# Substitutions in a nanobody designed against PqqD

The target was the bacterial pyrroloquinoline quinone biosynthesis peptide chaperone PqqD.

Target sequence: MTTPHATPQAIPRLRRGVRCAYDRTRDTDVVLFPEGVLLLNPTASAVLDACDGATSIAAITHTLATEFHGVQATDILDLLTRLAARRVVDLD

Starting nanobody, numbered sequentially along the chain: QLQLVESGGGLVQAGGSMRLSCAASRNIFFYDMGWHRQAPGKQRELVAKIFGDSTNYADSVKGRFTISRDNTKNTVYLQMNSLKVEDTAVYYCAAYDNLDSDYYWGQGTQVTVSS

Here is the predicted structure of the unmutated complex.
């Protein structure tokens, strides 16, 4: 049985109508999408900045490891799965 | 749901050191993690916070306390040096999930600093 799920080779991209922005009032990064607005912590923001439709989760993990200690592909996959459920990213 | 368990508290002499640990039941990389404390008769106060590679400390502990985390062990630490009697409190681990706007709290661990 094949379960639809992402692997570290998946290449995430922001869904149509989604964009990242900086909210000066809250002094934090946000993601704007048709269903609303989500506030991001710095590590989630860094992941979404790397979702360019051309970079695999494995490669994103490697890049973020230069900025953050202990980052693992499974952590990034977990975050992106939650964001996909909210229709913020595609993991096709 | 995320569960947090503190350990490492106890009795220590003023001027001493102690390290608290907070074990999480799943990964903590995308949570804002922190330590709070509550002394008898006082309000719970933020002691230290770690989010991404950034940290923030209460003025009363700056230079003495260090928050850190090991994402591979799902654990957050509070290294407490140069302890003072006024640091006596129950210390709580906290996690904030920005996506769900939820706070998760541990049960607390007692730290008692004797003169």
């Amino acid at each position: 049985m094949t379960t639809p799920h992402a692997t570290p080779q998946a290449i995430p991209r922001l869904r149509r109508g989604v964009r990242c922005a900086y909210d000066r009032t809250r002094d934090t990064d946000v993601v704007l999408f048709p269903e609303g607005v989500l506030l991001l912590n710095p590590t989630a923001s860094a992941v979404l900045d790397a979702c360019d439709g051309a970079t695999s989760i494995a490669a994103i993990t490697h890049t973020l490891a230069t900025e953050f200690h202990g980052v693992q592909a499974t952590d990034i996959l977990d975050l992106l799965t939650r964001l996909a459920a909210r229709r913020v990213v595609d993991l096709d | 749901q995320l569960q947090l368990v503190e350990s490492g508290g106890g009795l220590v002499q003023a001027g001493g050191s102690m390290r608290l640990s907070c074990a999480a039941s799943r990964n903590i990389f995308f949570y804002d993690m922190g330590w709070h404390r509550q002394a008898p008769g006082k309000q719970r106060e933020l002691v230290a916070k770690i989010f991404g590679d950034s940290t923030n400390y209460a003025d009363s502990v700056k230079g003495r306390f260090t928050i850190s985390r090991d994402n591979t062990k799902n654990t957050v630490y509070l290294q407490m040096n140069s302890l003072k009697v006024e640091d006596t409190a129950v210390y709580y681990c906290a996690a904030y999930d920005n996506l769900d706007s939820d706070y998760y709290w541990g049960q607390g661990t007692q730290v008692t600093v004797s003169s």

All structures, and whether each change helped or hurt binding, were computed predictions that no experiment checked.

## 1. F51L/L99H

In the starting binder, which served as the first reference, Phe51 in CDR2 lay against target Pro42. Leu99 in CDR3 touched target Arg82 and Leu83, and its backbone hydrogen-bonded to Arg86. The paired substitutions were expected to hurt binding and were dropped. The variant could not be placed reliably on the target, and neither substitution could be singled out.

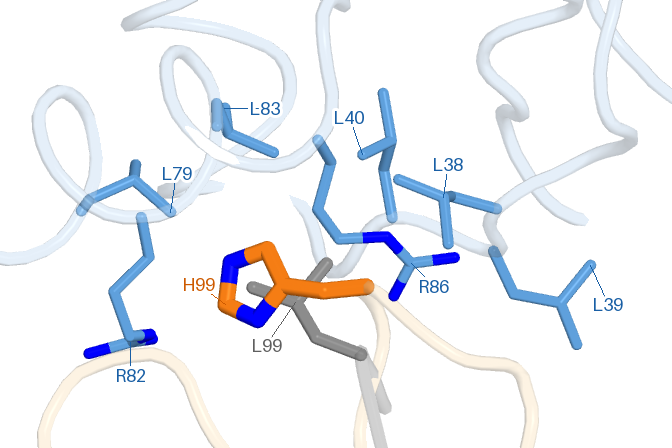
L99H near target Arg82, Leu83 and Arg86, with the old side chain in gray, the new one in orange and target residues in blue. The close-ups each come from a single predicted structure, whose polar contacts are dashed; some don't hold up in repeat predictions, and the text doesn't count them.

## 2. L99W

Tryptophan replaced binder Leu99 beside target Arg82 and Leu83. This was also expected to hurt, and leucine stayed. No dependable complex emerged, but the indole ring may have been too bulky for the site.

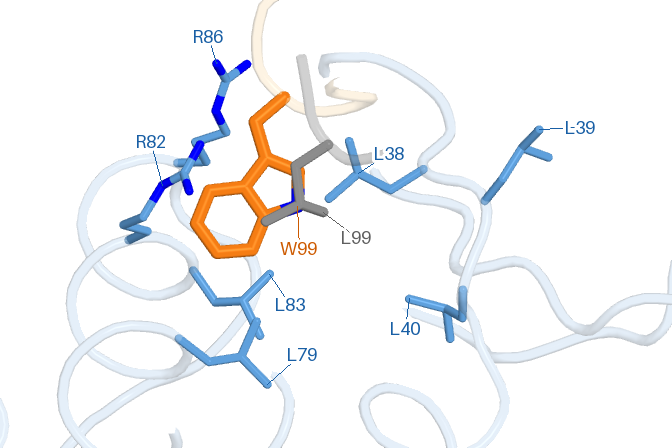
L99W with target Leu38, Leu79, Arg82, Leu83 and Arg86.

## 3. D32S

Binder Asp32 in CDR1 formed a hydrogen bond with target Asn41. Serine was expected to hurt binding and was not kept. Its contacts were uncertain, although a shorter, neutral side chain might reach the Asn41 amide less well than a carboxylate.

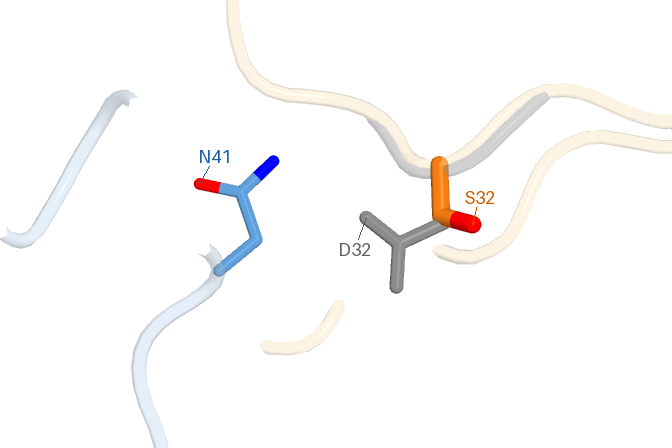
D32S beside target Asn41, with the variant superimposed on the reference pose.

## 4. F29L/F30Y

In CDR1, binder Phe29 contacted target Thr43, Phe68, Val71 and Asp75, while Phe30 contacted Thr43, Ala44, Val47, Asp75, Ile76 and Leu79. Their backbones hydrogen-bonded to Thr43 and Asn41, respectively. Replacing both was expected to hurt, so the reference stood. The binding geometry was unresolved. Either losing the ring at 29 or placing a hydroxyl in largely nonpolar surroundings at 30 could have been responsible.

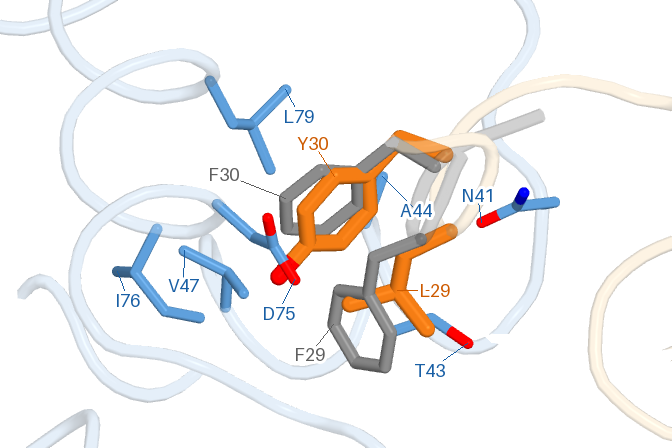
F29L/F30Y with target Thr43, Val47, Ile76 and Leu79.

## 5. F29D/D32E

This trial put an acid in place of binder Phe29, next to target Phe68 and Val71, and lengthened Asp32, the partner of target Asn41. The combination was expected to hurt and was discarded. It gave no trustworthy pose. Burying a charge is costly, and glutamate might have overshot Asn41, but the effects were not separated.

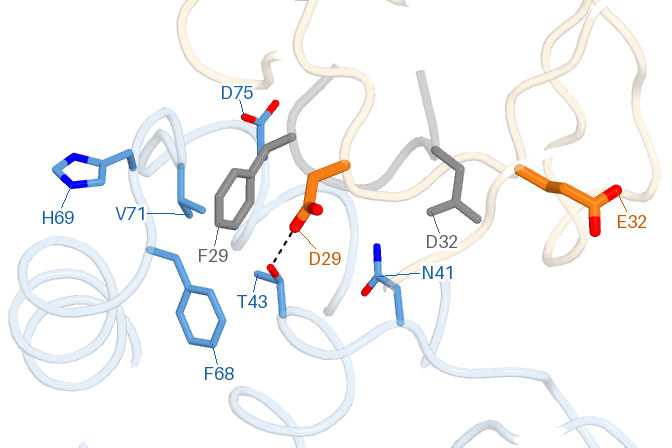
F29D/D32E with target Asn41, Thr43, Phe68, Val71 and Asp75.

## 6. D53G

Binder Asp53 in CDR2 rested against target Phe68. Removing its side chain was expected to make little difference, and the reference was retained. Gly53 had no persistent target contact, suggesting that the original contact contributed little.

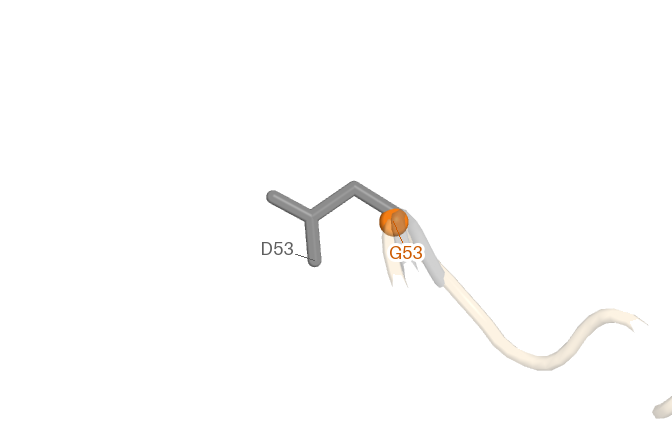
D53G with the old binder superimposed on the new pose and no target residue close enough to draw.

## 7. D100N

Binder Asp100 in CDR3 formed salt bridges with target Arg82 and Arg86. Its amide counterpart was expected to hurt binding and was set aside. The new contacts could not be established, but asparagine has nearly the same shape, which pointed to the lost charge.

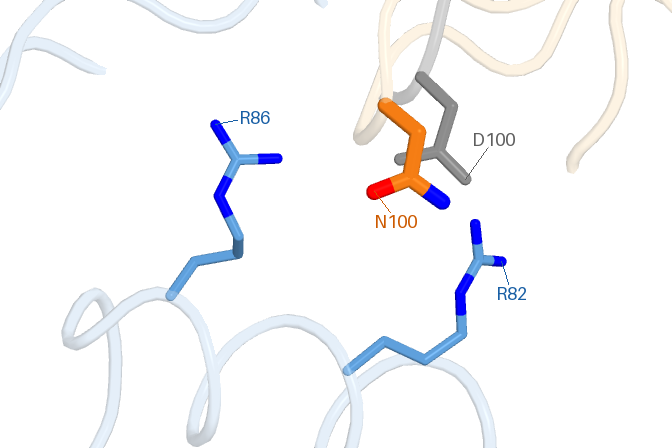
D100N with target Arg82 and Arg86.

## 8. D97G

Another CDR3 acid, binder Asp97, paired with target Arg82. Glycine here was expected to hurt, leaving the reference unchanged. The variant had no well-defined pose. Loss of the salt bridge was a plausible cause, as was a more flexible loop.

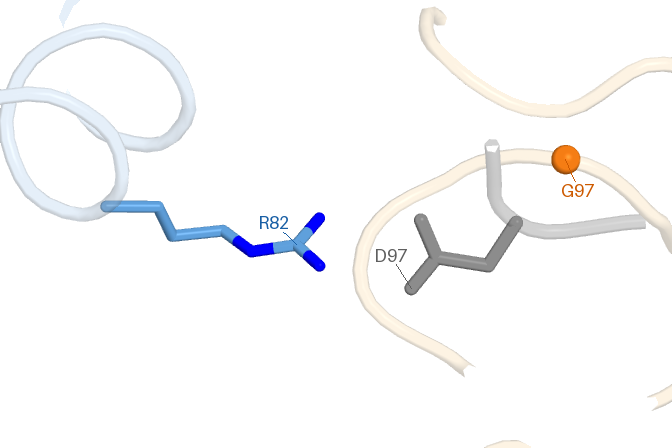
D97G near target Arg82, with the variant superimposed on the reference pose.

## 9. F30S

Serine replaced binder Phe30, which lay against a target surface including Ala44, Val47, Ile76 and Leu79. The substitution was expected to help, and this variant became the reference.

Ser30 kept the backbone hydrogen bond to target Asn41 and the contact with Leu79, and added a hydrogen bond to Arg82. Binder Phe29 now reached target Val47 and Ile76, while binder Asn27 exchanged its contact with Asp75 for a hydrogen bond to Asp78. The smaller residue probably let the neighboring ring occupy part of the vacated surface, preserving hydrophobic contact while adding a polar one.

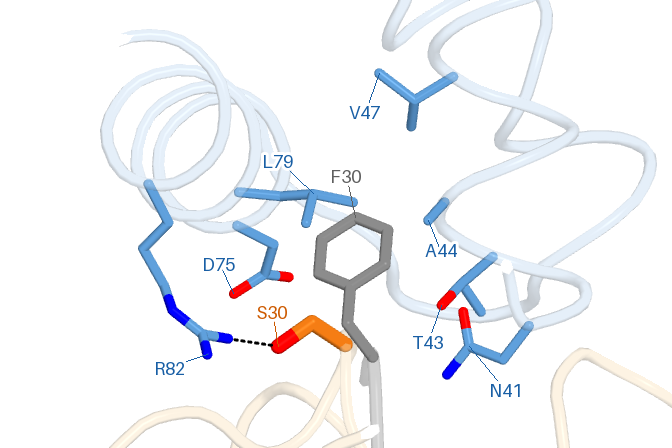
F30S with target Asn41, Val47, Leu79 and Arg82.

## 10. N27P/L99I

Binder Asn27 in CDR1 hydrogen-bonded to target Asp78, and Leu99 now touched target Leu38 as well as Arg82 and Leu83. Together the substitutions were expected to help, and both entered the reference.

Pro27 lay against target Asp75 and Asp78. Ile99 preserved leucine's contacts, including the backbone hydrogen bond to Arg86. Binder Arg26 gained a salt bridge with target Asp78, though it also approached the like-charged Arg82. Binder Tyr31 met Arg82, and Phe29 lost a contact with target Leu79. Proline may have stiffened CDR1 in a useful shape, but its contribution could not be separated from that of isoleucine.

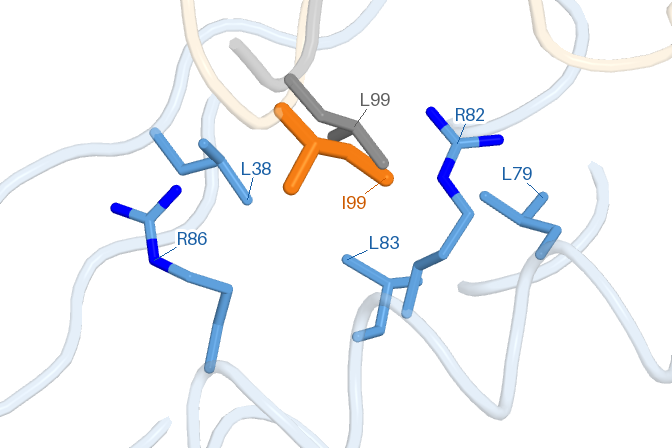
L99I with target Leu38, Leu79, Arg82, Leu83 and Arg86.

## 11. N98G

Binder Asn98 in CDR3 sat against target Asn41. The change to glycine was expected to hurt and was not adopted. Gly98 only grazed target Leu38 and Leu39, so the asparagine had probably either supplied useful contact or steadied the loop.

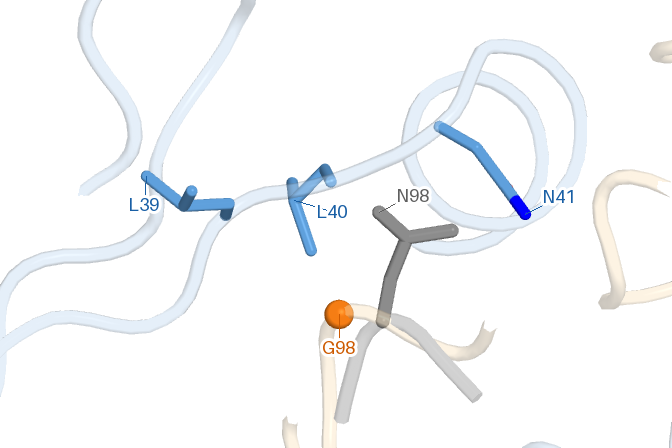
N98G with target Leu39, Leu40 and Asn41.

## 12. S30F/D53G

Binder Ser30, which engaged target Asn41, Leu79 and Arg82, reverted to phenylalanine. Asp53, which only brushed target Glu67, Phe68 and His69, became glycine. The pair was expected to hurt greatly and was rejected.

Phe30 reclaimed its former surface but lacked the backbone hydrogen bond to Asn41, and Gly53 made no lasting contact. Binder Phe29 lost target Ile76 and its backbone bond to Thr43, and Asp32 lost its bond to Asn41. Because D53G alone had been neutral in the starting design, the likelier cause was the returning ring displacing its CDR1 neighbors.

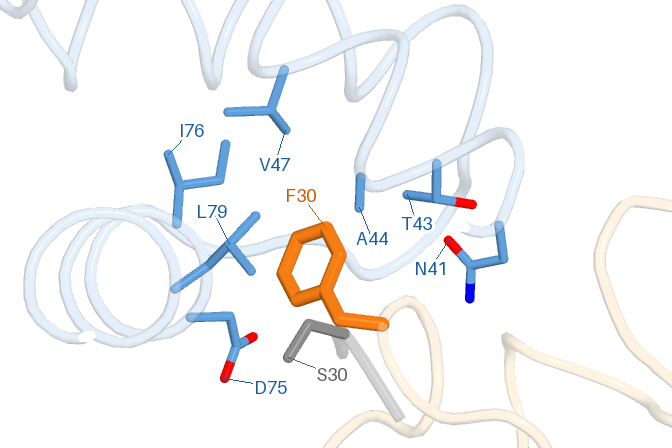
S30F with target Asn41, Thr43, Val47, Ile76 and Leu79.

## 13. R26Y/F29K

In CDR1, binder Arg26 paired with target Asp78, and Phe29 sat among target residues including Val47, Phe68, Val71 and Ile76. Binding was expected to be badly hurt by these substitutions, and neither was kept. No reliable pose was found. The broken salt bridge, a lysine charge in a mostly hydrophobic site, or both could explain the result.

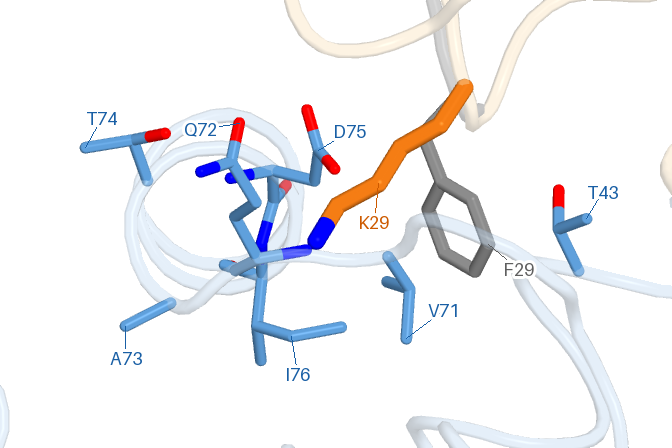
F29K near target Thr43, Val71, Asp75 and Ile76, with the variant superimposed on the reference pose.

## 14. F29L/D32Y

Leucine replaced binder Phe29 in the same hydrophobic site, and tyrosine replaced Asp32 opposite target Asn41. This was expected to hurt substantially, so the reference held. The variant's placement was uncertain. Leucine may have underfilled its site, while tyrosine may have crowded Asn41.

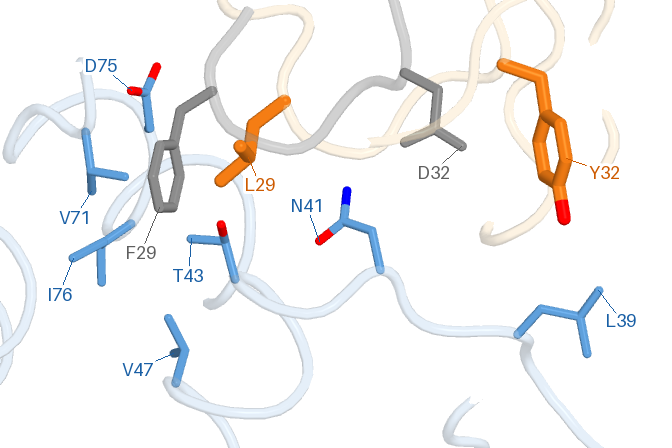
F29L/D32Y with target Asn41, Thr43, Val47, Val71 and Ile76.

## 15. Y96R

Binder Tyr96 in CDR3 had no consistent contact with the target. Arginine was expected to hurt and was not retained. Arg96 had no consistent contact either, but binder Asn98 lost touch with target Asn41. Direct contacts at 96 did not explain the outcome, which may have reflected a change in loop shape.

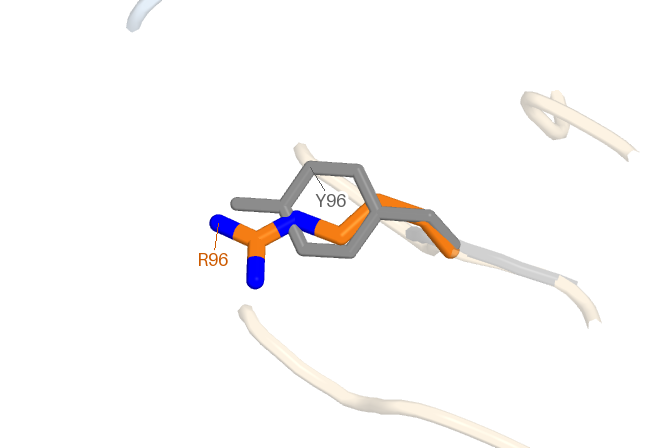
Y96R, with no target residue near enough to be shown.

## 16. F29S/I99F

Binder Phe29 gave up its ring beside target Val47 and Ile76, while Ile99 acquired one beside target Leu38, Arg82 and Leu83. The exchange was expected to hurt severely and was abandoned. The complex could not be modelled with confidence. Serine probably left hydrophobic surface uncovered, and phenylalanine may have fitted poorly at 99, as inferred for tryptophan.

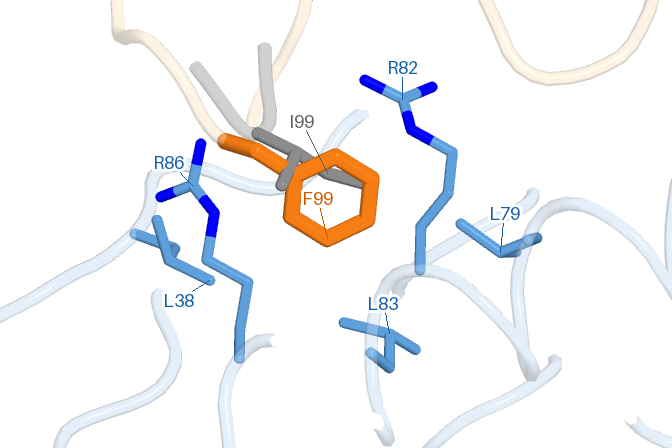
I99F with target Leu38, Leu79, Arg82, Leu83 and Arg86.

## 17. F51V

Binder Phe51 in CDR2 contacted target Pro42. Valine was expected to help binding and was carried into the reference. Val51 touched both Pro42 and Asn41. Binder Asp53 settled against target His69 and hydrogen-bonded to its backbone, while framework Asn71 moved its hydrogen bond from the backbone of target His69 to that of Gly70. The compact side chain may have allowed this edge of the binder to sit closer.

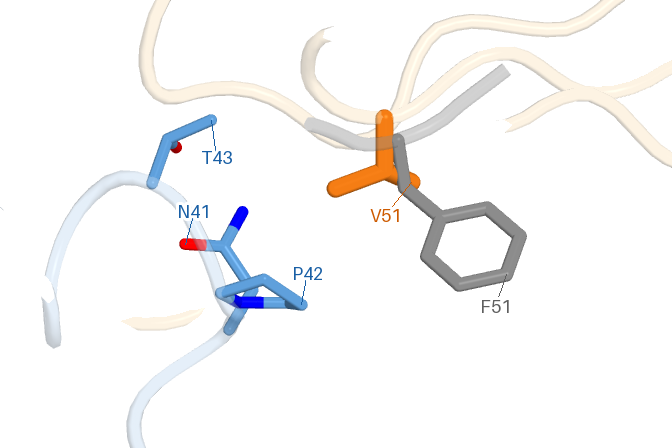
F51V with target Asn41, Pro42 and Thr43.

## 18. S30E/D32E

Glutamate replaced binder Ser30 and Asp32, whose side chains hydrogen-bonded to target Arg82 and Asn41, respectively. The substitutions were expected to hurt considerably and were not kept.

Glu30 retained the backbone bond to Asn41 and the Leu79 contact, and both it and binder Asp100 gained salt bridges with Arg82. However, Glu32 scarcely touched Asn41, and binder Tyr31 and Asn71 no longer rested on target Arg82 and Asp75, respectively. The added charge pairing apparently did not offset a poorer fit of the longer side chains.

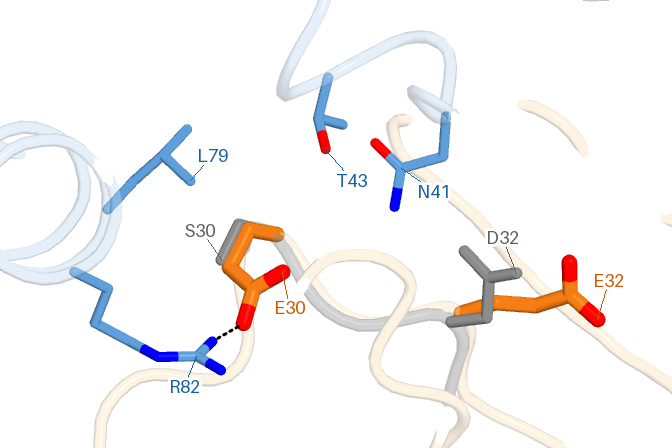
S30E/D32E with target Asn41, Thr43, Leu79 and Arg82.

## 19. D32W/V51F

Aromatic residues replaced binder Asp32, bonded to target Asn41, and Val51, which touched Asn41 and Pro42. This was expected to hurt binding greatly, and the reference remained. No credible pose was obtained. Reversing F51V probably accounted for some of the loss, and tryptophan may have disrupted the polar contact with Asn41.

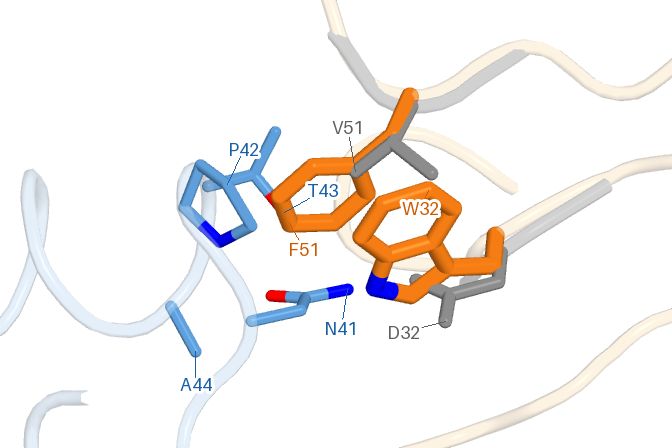
D32W/V51F near target Asn41, Pro42, Thr43 and Ala44, with the variant superimposed on the reference pose.

## Final design

The best design came from trial 17 and carried N27P/F30S/F51V/L99I. Together these substitutions were expected to help binding greatly relative to the start, and the interface was predicted with confidence.

Final sequence: QLQLVESGGGLVQAGGSMRLSCAASRPIFSYDMGWHRQAPGKQRELVAKIVGDSTNYADSVKGRFTISRDNTKNTVYLQMNSLKVEDTAVYYCAAYDNIDSDYYWGQGTQVTVSS

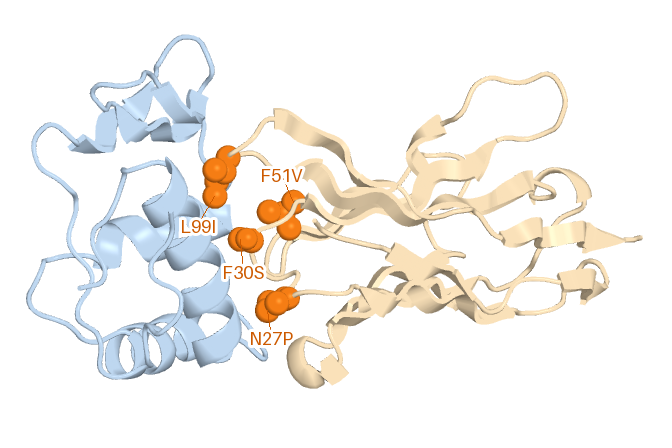
The final complex, with the target in pale blue, the binder in pale orange and the side chains of N27P/F30S/F51V/L99I as orange spheres.

## What the predictions favored

CDR1 carried much of the modelled interface. The predictions favored phenylalanine at binder position 29, against target Thr43, Phe68, Val71 and Ile76, although every replacement there came with a second substitution. Beside it they preferred a small, polar serine at 30 to a second ring. Around target Asn41 and Pro42, they favored aspartate at 32, asparagine at 98 and a compact valine at 51.

At target Arg82 and Arg86, the predictions favored the negative charges of binder Asp97 and Asp100, with an aliphatic residue at 99 against target Leu83. Pro27 and Ile99 were supported only as a pair, and position 53 tolerated glycine in the starting design.

The predictions argued against removing the CDR3 acids at 97 and 100, placing aromatic rings at 99, changing the side chain at 32, or replacing Tyr96 with arginine. Neither a larger hydrophobic residue nor an added salt bridge was reliably favorable when neighboring residues lost their contacts.